User: The target is a cupin from Pseudomonadota: MNISKFILNSSALIVLASSSVTALAQDKMPLMTATPQQINITSAASNTTGVAQIKGEYAKVLYGDPSKAGLYTVLLYIAPHKKIQALSHPDNGFATVLSGKWYIGFGDKFDESKLKMLPQGGIYTEPALANHFGETKDEPVILAITRYGPSGTTYVNAKDTPSK

The starting nanobody, numbered sequentially along its chain, is: QVQLQESGGGLVQAGGSLRLSCAASGSISSINIMGWYRQAPGKEREFVATITSRGYTKYADSVKGRFTISRDNAKNTVYLQMNSLKPEDTAVYYCAVRGPRAFYSASEADYWGQGTQVTVSS

The predicted pose of the binder on its target:
């Protein structure tokens, strides 16, 4: 095996030369902390509509910019007794249940029998373009979702898209 | 406003191949989601394939393994390589730019091309 020749002409030099194809980088992440009280996700007046854009869903961007390529984290509040119809996002997402019982399902249509309950501390993923749906029951739910943008929401059935 | 121009349709024998192209132009500075849909006579328009600017793809089950979507972000152009064509693939194929709803923006829109005919003879 010609390891010394490979190391001298190593992919490290070729990789460094090809690093010129690296696209725009996100700004440097600041050092930051916030308590749940400082975040205050429960107020409709201080937050935007949520990712699904239904009544009673609110969002707050904790870090980053969901309109751009780059890491961002959003906090979602979802009121009790909500059903979120099947939808997808163009970006991968990793979600954690911070509060409440979140009922999540995967597929092209809302189906009560396919929901899985995730209590506080539960996690799930939202792969890019993968259809999913969800429900809250008797209590509100708070989710933290980290994604690499740009973001967006597309309903599987256009008739399910909320009115603005 | 975005304009979409499809090309590459035509007549082909079963088992053959075609490559569709669609170039987007207009006032949108970047386009995230591009895709292909099709409509056979007397049927509703159906999803074929989608690709994001980061290269994530999704295919209808009926075309998986036979069709490949790709794009050139610099040219805002999406391609559909269609192999092993079957008579049931006969349809008008539409290019689409899908503007997903965003909680950080009030404005989005879907744009559609005029379509290109693909006919697969048996």
């Amino acid at each position: 095996m010609n390891i010394s020749k490979f190391i001298l002409n190593s992919s490290a030099l070729i990789v460094l030369a090809s690093s010129s194809v690296t696209a725009l980088a996100q700004d440097k992440m600041p050092l930051m902390t916030a308590t749940p009280q400082q975040i205050n996700i429960t107020s409709a007046a201080s937050n935007t509509t949520g990712v699904a854009q239904i009544k009673g869903e609110y969002a707050k961007v904790l870090y980053g910019d969901p309109s751009k390529a780059g890491l961002y984290t959003v906090l979602l509040y979802i009121a009790p007794h909500k059903k979120i119809q099947a939808l997808s996002h163009p970006d991968n997402g990793f979600a954690t249940v911070l509060s409440g019982k979140w009922y999540i399902g995967f597929g092209d249509k809302f189906d009560e029998s396919k929901l899985k309950m995730l209590p506080q501390g539960g996690i799930y993923t939202e792969p890019a373009l993968a259809n999913h749906f969800g429900e809250t029951k008797d209590e509100p739910v708070i989710l933290a979702i980290t994604r690499y943008g740009p973001s967006g929401t597309t309903y599987v059935n256009a008739k399910d898209t909320p009115s603005k | 406003q975005v304009q979409l121009q499809e090309s590459g349709g035509g007549l082909v024998q079963a088992g053959g191949s075609l490559r569709l192209s669609c170039a987007a132009s207009g006032s949108i500075s970047s386009i995230n989601i591009m895709g292909w849909y099709r409509q056979a006579p007397g049927k509703e328009r159906e999803f074929v394939a989608t690709i994001t600017s980061r290269g994530y793809t999704k295919y209808a089950d009926s075309v998986k393994g036979r069709f490949t979507i790709s794009r050139d972000n610099a040219k805002n152009t999406v391609y559909l390589q269609m192999n092993s064509l079957k008579p049931e693939d006969t349809a008008v194929y539409y290019c689409a730019v899908r503007g997903p709803r965003a909680f950080y923006s009030a404005s989005e829109a879907d744009y559609w091309g005029q379509g290109t005919q693909v006919t697969v003879s048996s």

Expert: All structures and outcomes here come from computational prediction, not from measurement.

User: The first step is T50Y+E108D. Binder T50, in CDR2, rests on target L129, while E108, in CDR3, has no steady contact. What is the predicted impact on binding?

Expert: Negative, most likely. The variant has no reliable pose, so neither swap can be singled out, and the starting design remains the current lead.

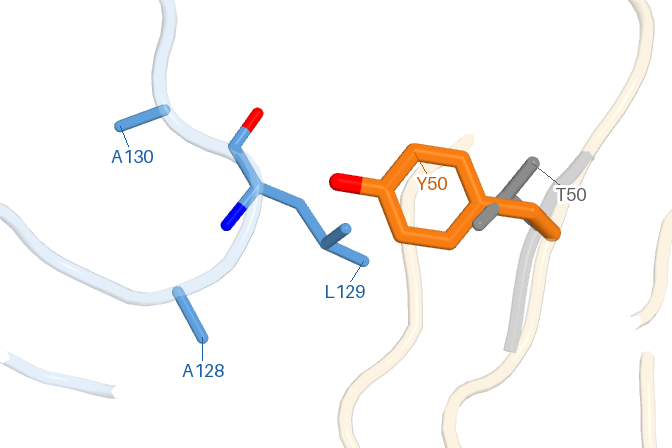
T50Y overlaid on the earlier pose near target A128, L129 and A130, with the old side chain gray, the new one orange and the target blue. Each close-up shows one of several predicted models, with close polar atoms joined by dashes; some don't hold up in repeat predictions, and the text doesn't count them.

User: In K58N+S107V, binder K58 lies against target L129 and hydrogen-bonds to its backbone, while S107 grazes target K164. Is predicted binding worse or better?

Expert: Worse, with no dependable placement. Asparagine may be too short to cover L129 as lysine does.

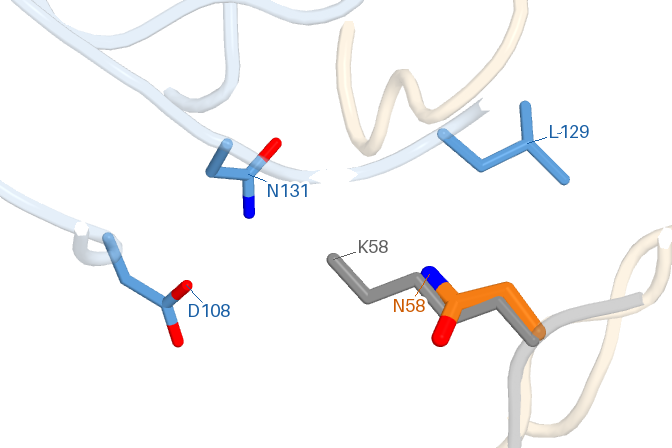
K58N overlaid on the earlier pose near target D108, L129 and N131.

User: For T52I+S105H, binder T52 sits against target P90 and L129, and S105 brushes target K164. Would you keep it or drop it?

Expert: Drop it; predicted binding suffers. The pose is uncertain, though the larger isoleucine could crowd P90 and L129.

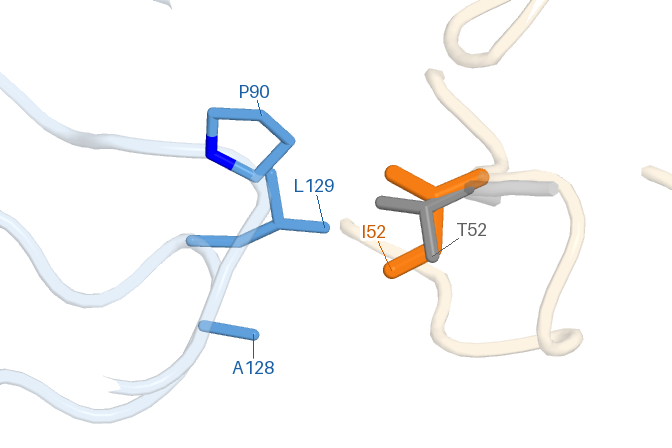
T52I near target P90, A128 and L129.

User: R54G+Y56R changes CDR2, where R54 leans on target Y148, and Y56 touches target A128 and hydrogen-bonds to N92. Is it a modelled improvement?

Expert: No, it's a step backward, without a trustworthy pose. Losing both the arginine's packing and the aromatic ring plausibly loosens this loop's hold.

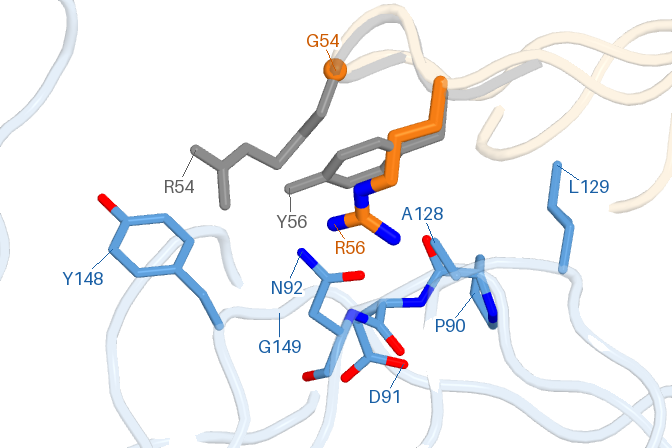
R54G and Y56R overlaid on the earlier pose near target N92, A128 and Y148.

User: Y56G+T57R+F103Y replaces that tyrosine, T57 at the edge of target L129, and CDR3's F103, nestled among target V51, V61, P66 and V74. What effect is expected?

Expert: A negative one, and the binder's position is unresolved. Glycine removes the ring at 56, and a hydroxyl may suit F103's hydrophobic surroundings poorly.

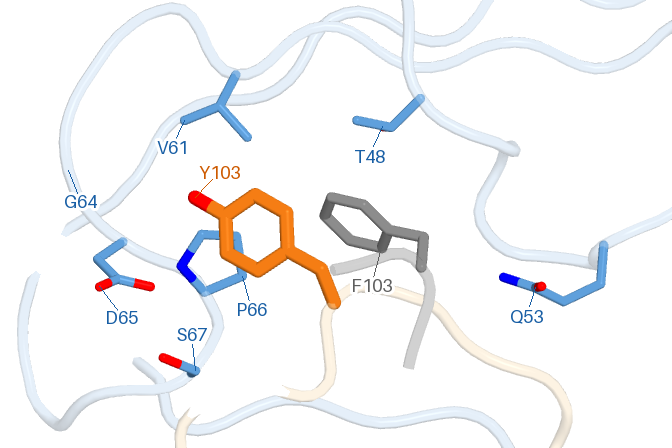
F103Y near target Q53, V61 and P66.

User: In A102F+Y104W, binder A102 makes a backbone hydrogen bond to target Q53, and Y104 lies on target P66 and S67. Does modelled binding get worse or better?

Expert: Worse. No clear pose emerges; two bigger rings flanking F103 may be hard to accommodate.

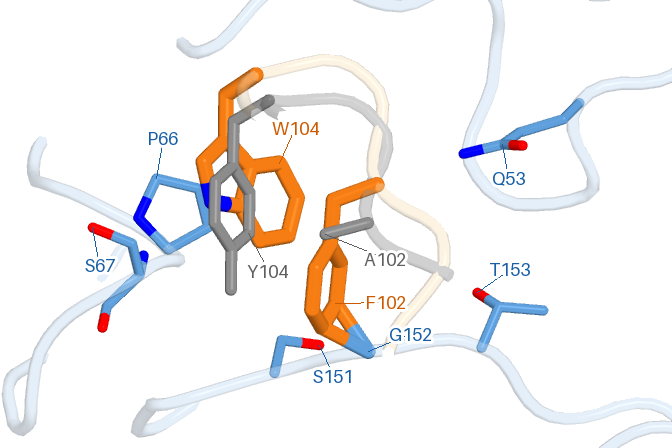
A102F and Y104W near target Q53, P66 and S67.

User: T50Y+K58W+P100G changes two CDR2 residues touching target L129, plus a CDR3 proline resting on target G152. Keep or drop?

Expert: Keep it; predicted binding improves greatly, making this the current lead. Y50 packs against target L129, W58 covers L129 and A130, and G100 only skims T153 and T154.

The pose shifts. Binder I31 gains target P150, I33 moves from P90 to L129, and framework Y37 hydrogen-bonds to the target's V156 backbone, while R54 leaves Y148. The two rings probably enclose the leucine better, and glycine may let CDR3 settle differently. No swap earns the credit alone, and T50Y fared worse when paired with E108D.

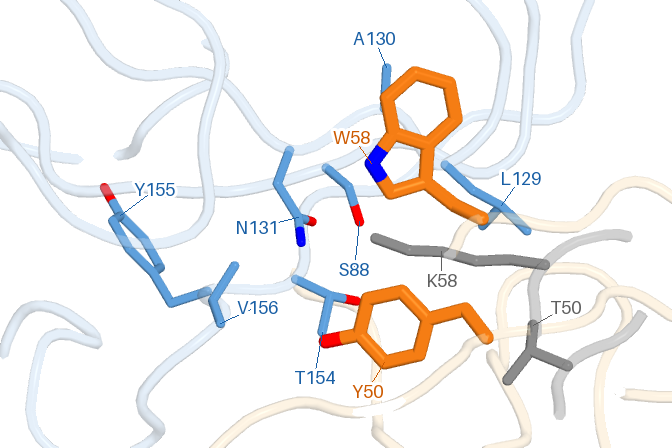
T50Y and K58W near target L129, A130 and N131.

User: In G99S+D110N, binder G99 forms a backbone hydrogen bond with target T154, and D110 just reaches target A158. Is it predicted to beat the current lead?

Expert: No, it's a large step backward, with no convincing pose. A side chain at 99 may disturb the close backbone approach that glycine allows.

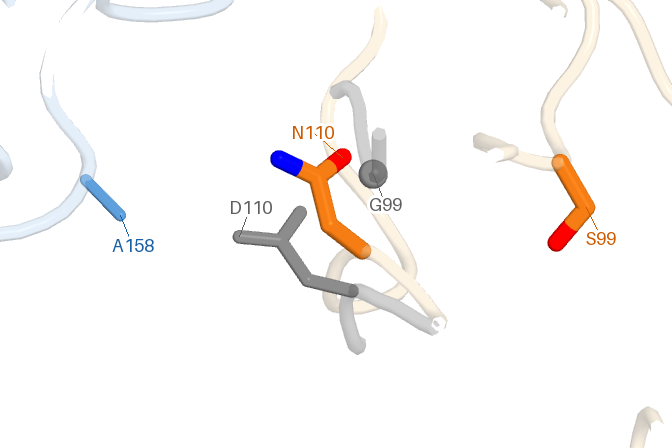
G99S and D110N overlaid on the earlier pose near target A158.

User: R54Y+G99A changes the same glycine, along with R54, which now hydrogen-bonds to the backbone of target P90. How would you describe the predicted impact?

Expert: Strongly negative, and the placement is unreliable. Even a methyl group may be too much at 99, although tyrosine at 54 could also be responsible.

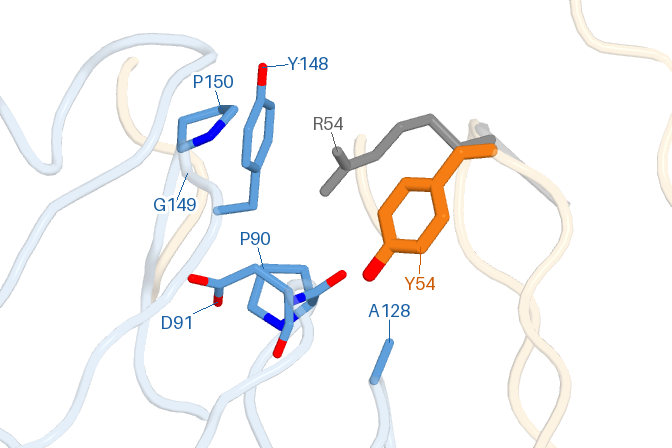
R54Y overlaid on the earlier pose near target P90, Y148 and P150.

User: Take Y50R+G99D+Y104W. Binder Y50 covers target L129 and G99 bonds to T154. Y104 touches target P66, S67 and S151, hydrogen-bonding to the S151 backbone. Worse or better?

Expert: Far worse in the prediction, with no settled pose. Charges at 50 and 99 plausibly disrupt the leucine packing and the backbone contact, though tryptophan may contribute too.

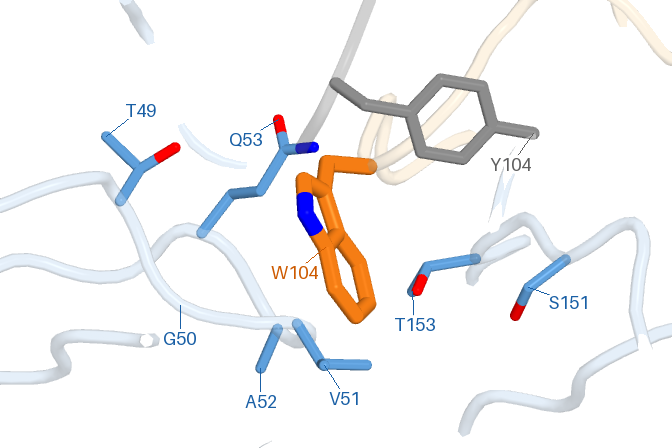
Y104W overlaid on the earlier pose near target V51, Q53 and S151.

User: Y50R+R54Y+D110G alters the binder's contacts with target L129 and P90, and its light touch on A158. Would you keep it?

Expert: Drop it; expected binding suffers badly, and the pose is undetermined. G99 is intact here, so suspicion falls on these swaps, perhaps especially arginine against a hydrophobic leucine.

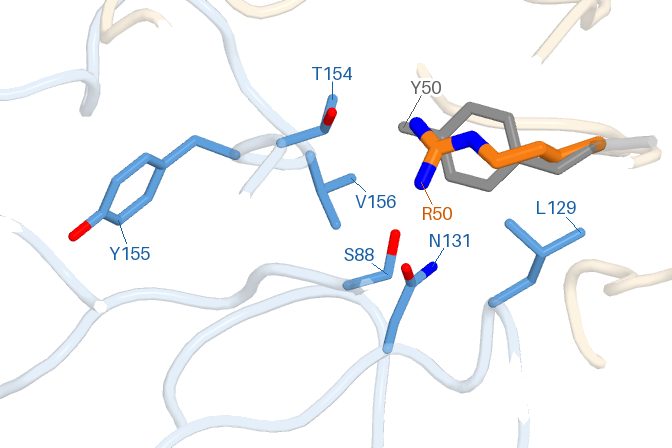
Y50R overlaid on the earlier pose near target S88, L129 and N131.

User: In S30D+R98G+Y104E, CDR1's S30 grazes target P150, and Y104 lies by target P66, S67 and S151. Binder R98 rests on target T154 and hydrogen-bonds to the Y155 and V156 backbone. Is this a predicted improvement?

Expert: No, it's a major setback, with no credible pose. Removing R98's side chain probably costs an anchor, but the two added negative charges cloud the cause.

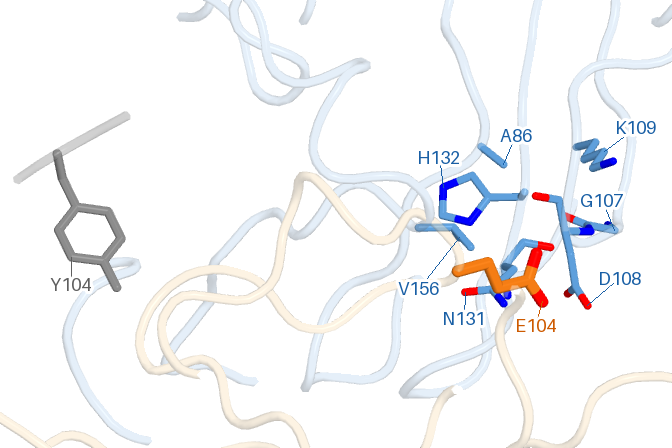
Y104E overlaid on the earlier pose near target D108, K109 and H132.

User: With Y56T+T57D, binder Y56 hydrogen-bonds to target N92 and lies across A128 and L129, which T57 only brushes. What impact is expected?

Expert: Very negative. The binder cannot be placed with confidence. Threonine likely covers less of this patch, and aspartate puts a charge beside it.

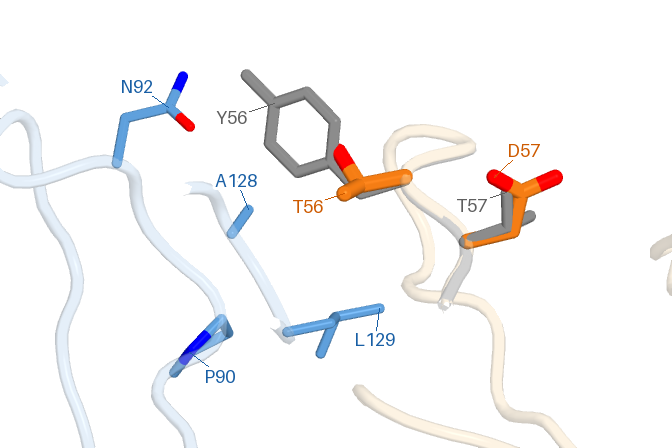
Y56T and T57D overlaid on the earlier pose near target N92, A128 and L129.

User: R54K+Y56I+Y104F changes three binder residues that hydrogen-bond to target P90, N92 and S151, respectively. Is computed binding worse or better?

Expert: Worse. K54 has no steady contact, I56 keeps target A128 and L129 but not N92, and F104 moves to target T48 and V61. Binder F103 gains target Y72, and R101 no longer sits near the like charge of K164, but T52 loses P90. The lost hydrogen bonds and packing may outweigh the gains.

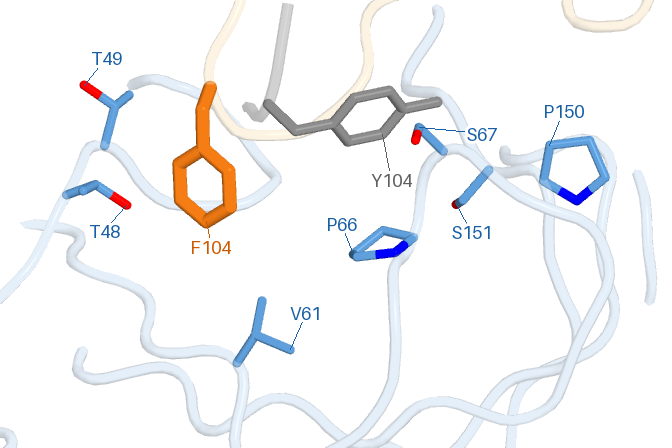
Y104F near target T48, V61 and P66.

User: R54K+Y104K replaces the arginine bonded to target P90 and the tyrosine against target P66, S67 and S151. Keep or drop?

Expert: Keep it; modelled binding improves, and it becomes the current lead. K54 just skirts target G149 and P150, and K104 has no stable partner. Binder R101 also loses target T161, and A102 its bond to Q53. The contacts don't explain the gain, but they suggest that the old hydrogen bonds at 54 and 104 are dispensable.

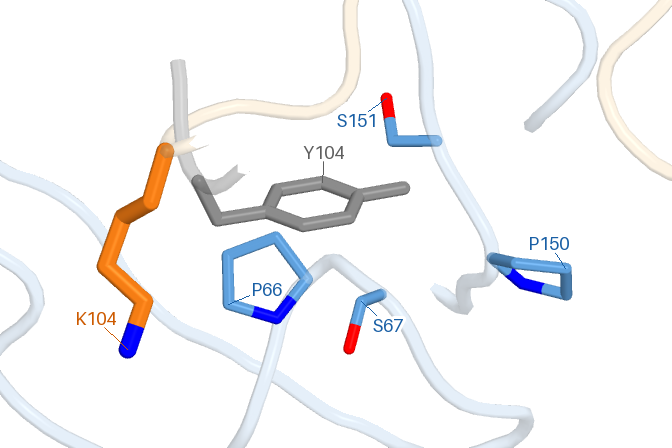
Y104K near target P66, S67 and S151.

User: In I31S+Y56I, binder I31 presses on target P150 and S151, and Y56 now contacts just A128 and L129. Is it expected to improve on the current lead?

Expert: No, it's much worse. S31 loses steady contact, probably being too small and polar to cover the proline. I56 keeps both partners, but binder T52 loses target P90, as in the earlier Y56I variant. That hints that the tyrosine helps seat CDR2.

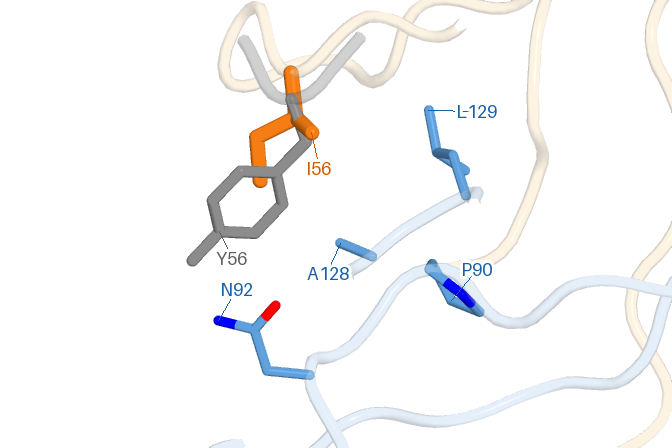
Y56I near target P90, A128 and L129.

User: For I51V+R101F, binder I51 lightly touches target L129. R101 lies against target Q53 and pairs backbone to backbone with T153. What is the predicted impact?

Expert: Negative, most likely. V51 remains peripheral. F101 keeps the backbone bond and packs against target A52, Q53, T153 and Y155, but binder F103 loses target V61. The new ring may gain its contacts by unseating F103.

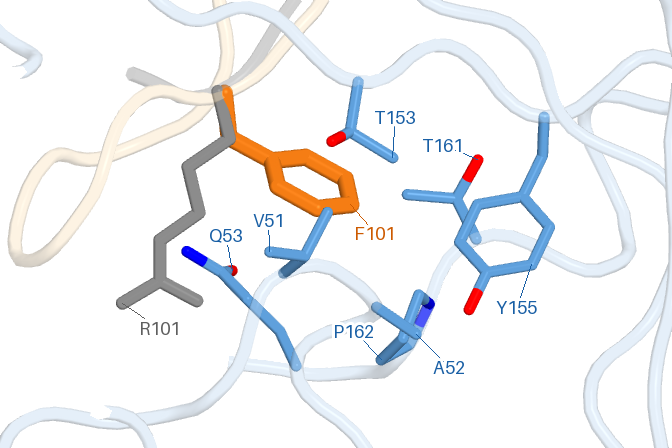
R101F near target A52, Q53, T153 and Y155.

User: Which design is best overall, and what does this target want?

Expert: The best carries T50Y+R54K+K58W+P100G+Y104K: QVQLQESGGGLVQAGGSLRLSCAASGSISSINIMGWYRQAPGKEREFVAYITSKGYTWYADSVKGRFTISRDNAKNTVYLQMNSLKPEDTAVYYCAVRGGRAFKSASEADYWGQGTQVTVSS

It is predicted to bind far better than the start, with a moderately confident interface.

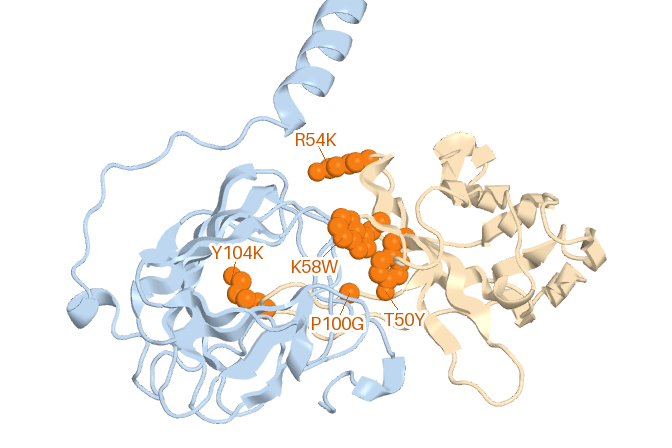
The final complex, with the target pale blue, the binder pale orange and the changed side chains as orange spheres.

The predictions favor surrounding target L129 with aromatic Y50, Y56 and W58, supported by I33 and a small T52 that also reaches target P90. They favor hydrophobic I31 on target P150, and F103 among target V51, A59, V61, P66 and V74.

Along target T153 to V156, they favor hydrogen bonds from binder R98, G99, R101 and Y37, with flexible glycine at 100. The framework adds F47 against target D108 and V156, and a salt bridge from E44 to target K159. Lysines suit 54 and 104 together despite making little contact.

The patterns to avoid are a side chain at 99, arginine at 50, loss of the ring at 56, stripping back I31 or R98, and extra bulk at 101 to 104. Every step combines swaps, so each of these preferences is an inference.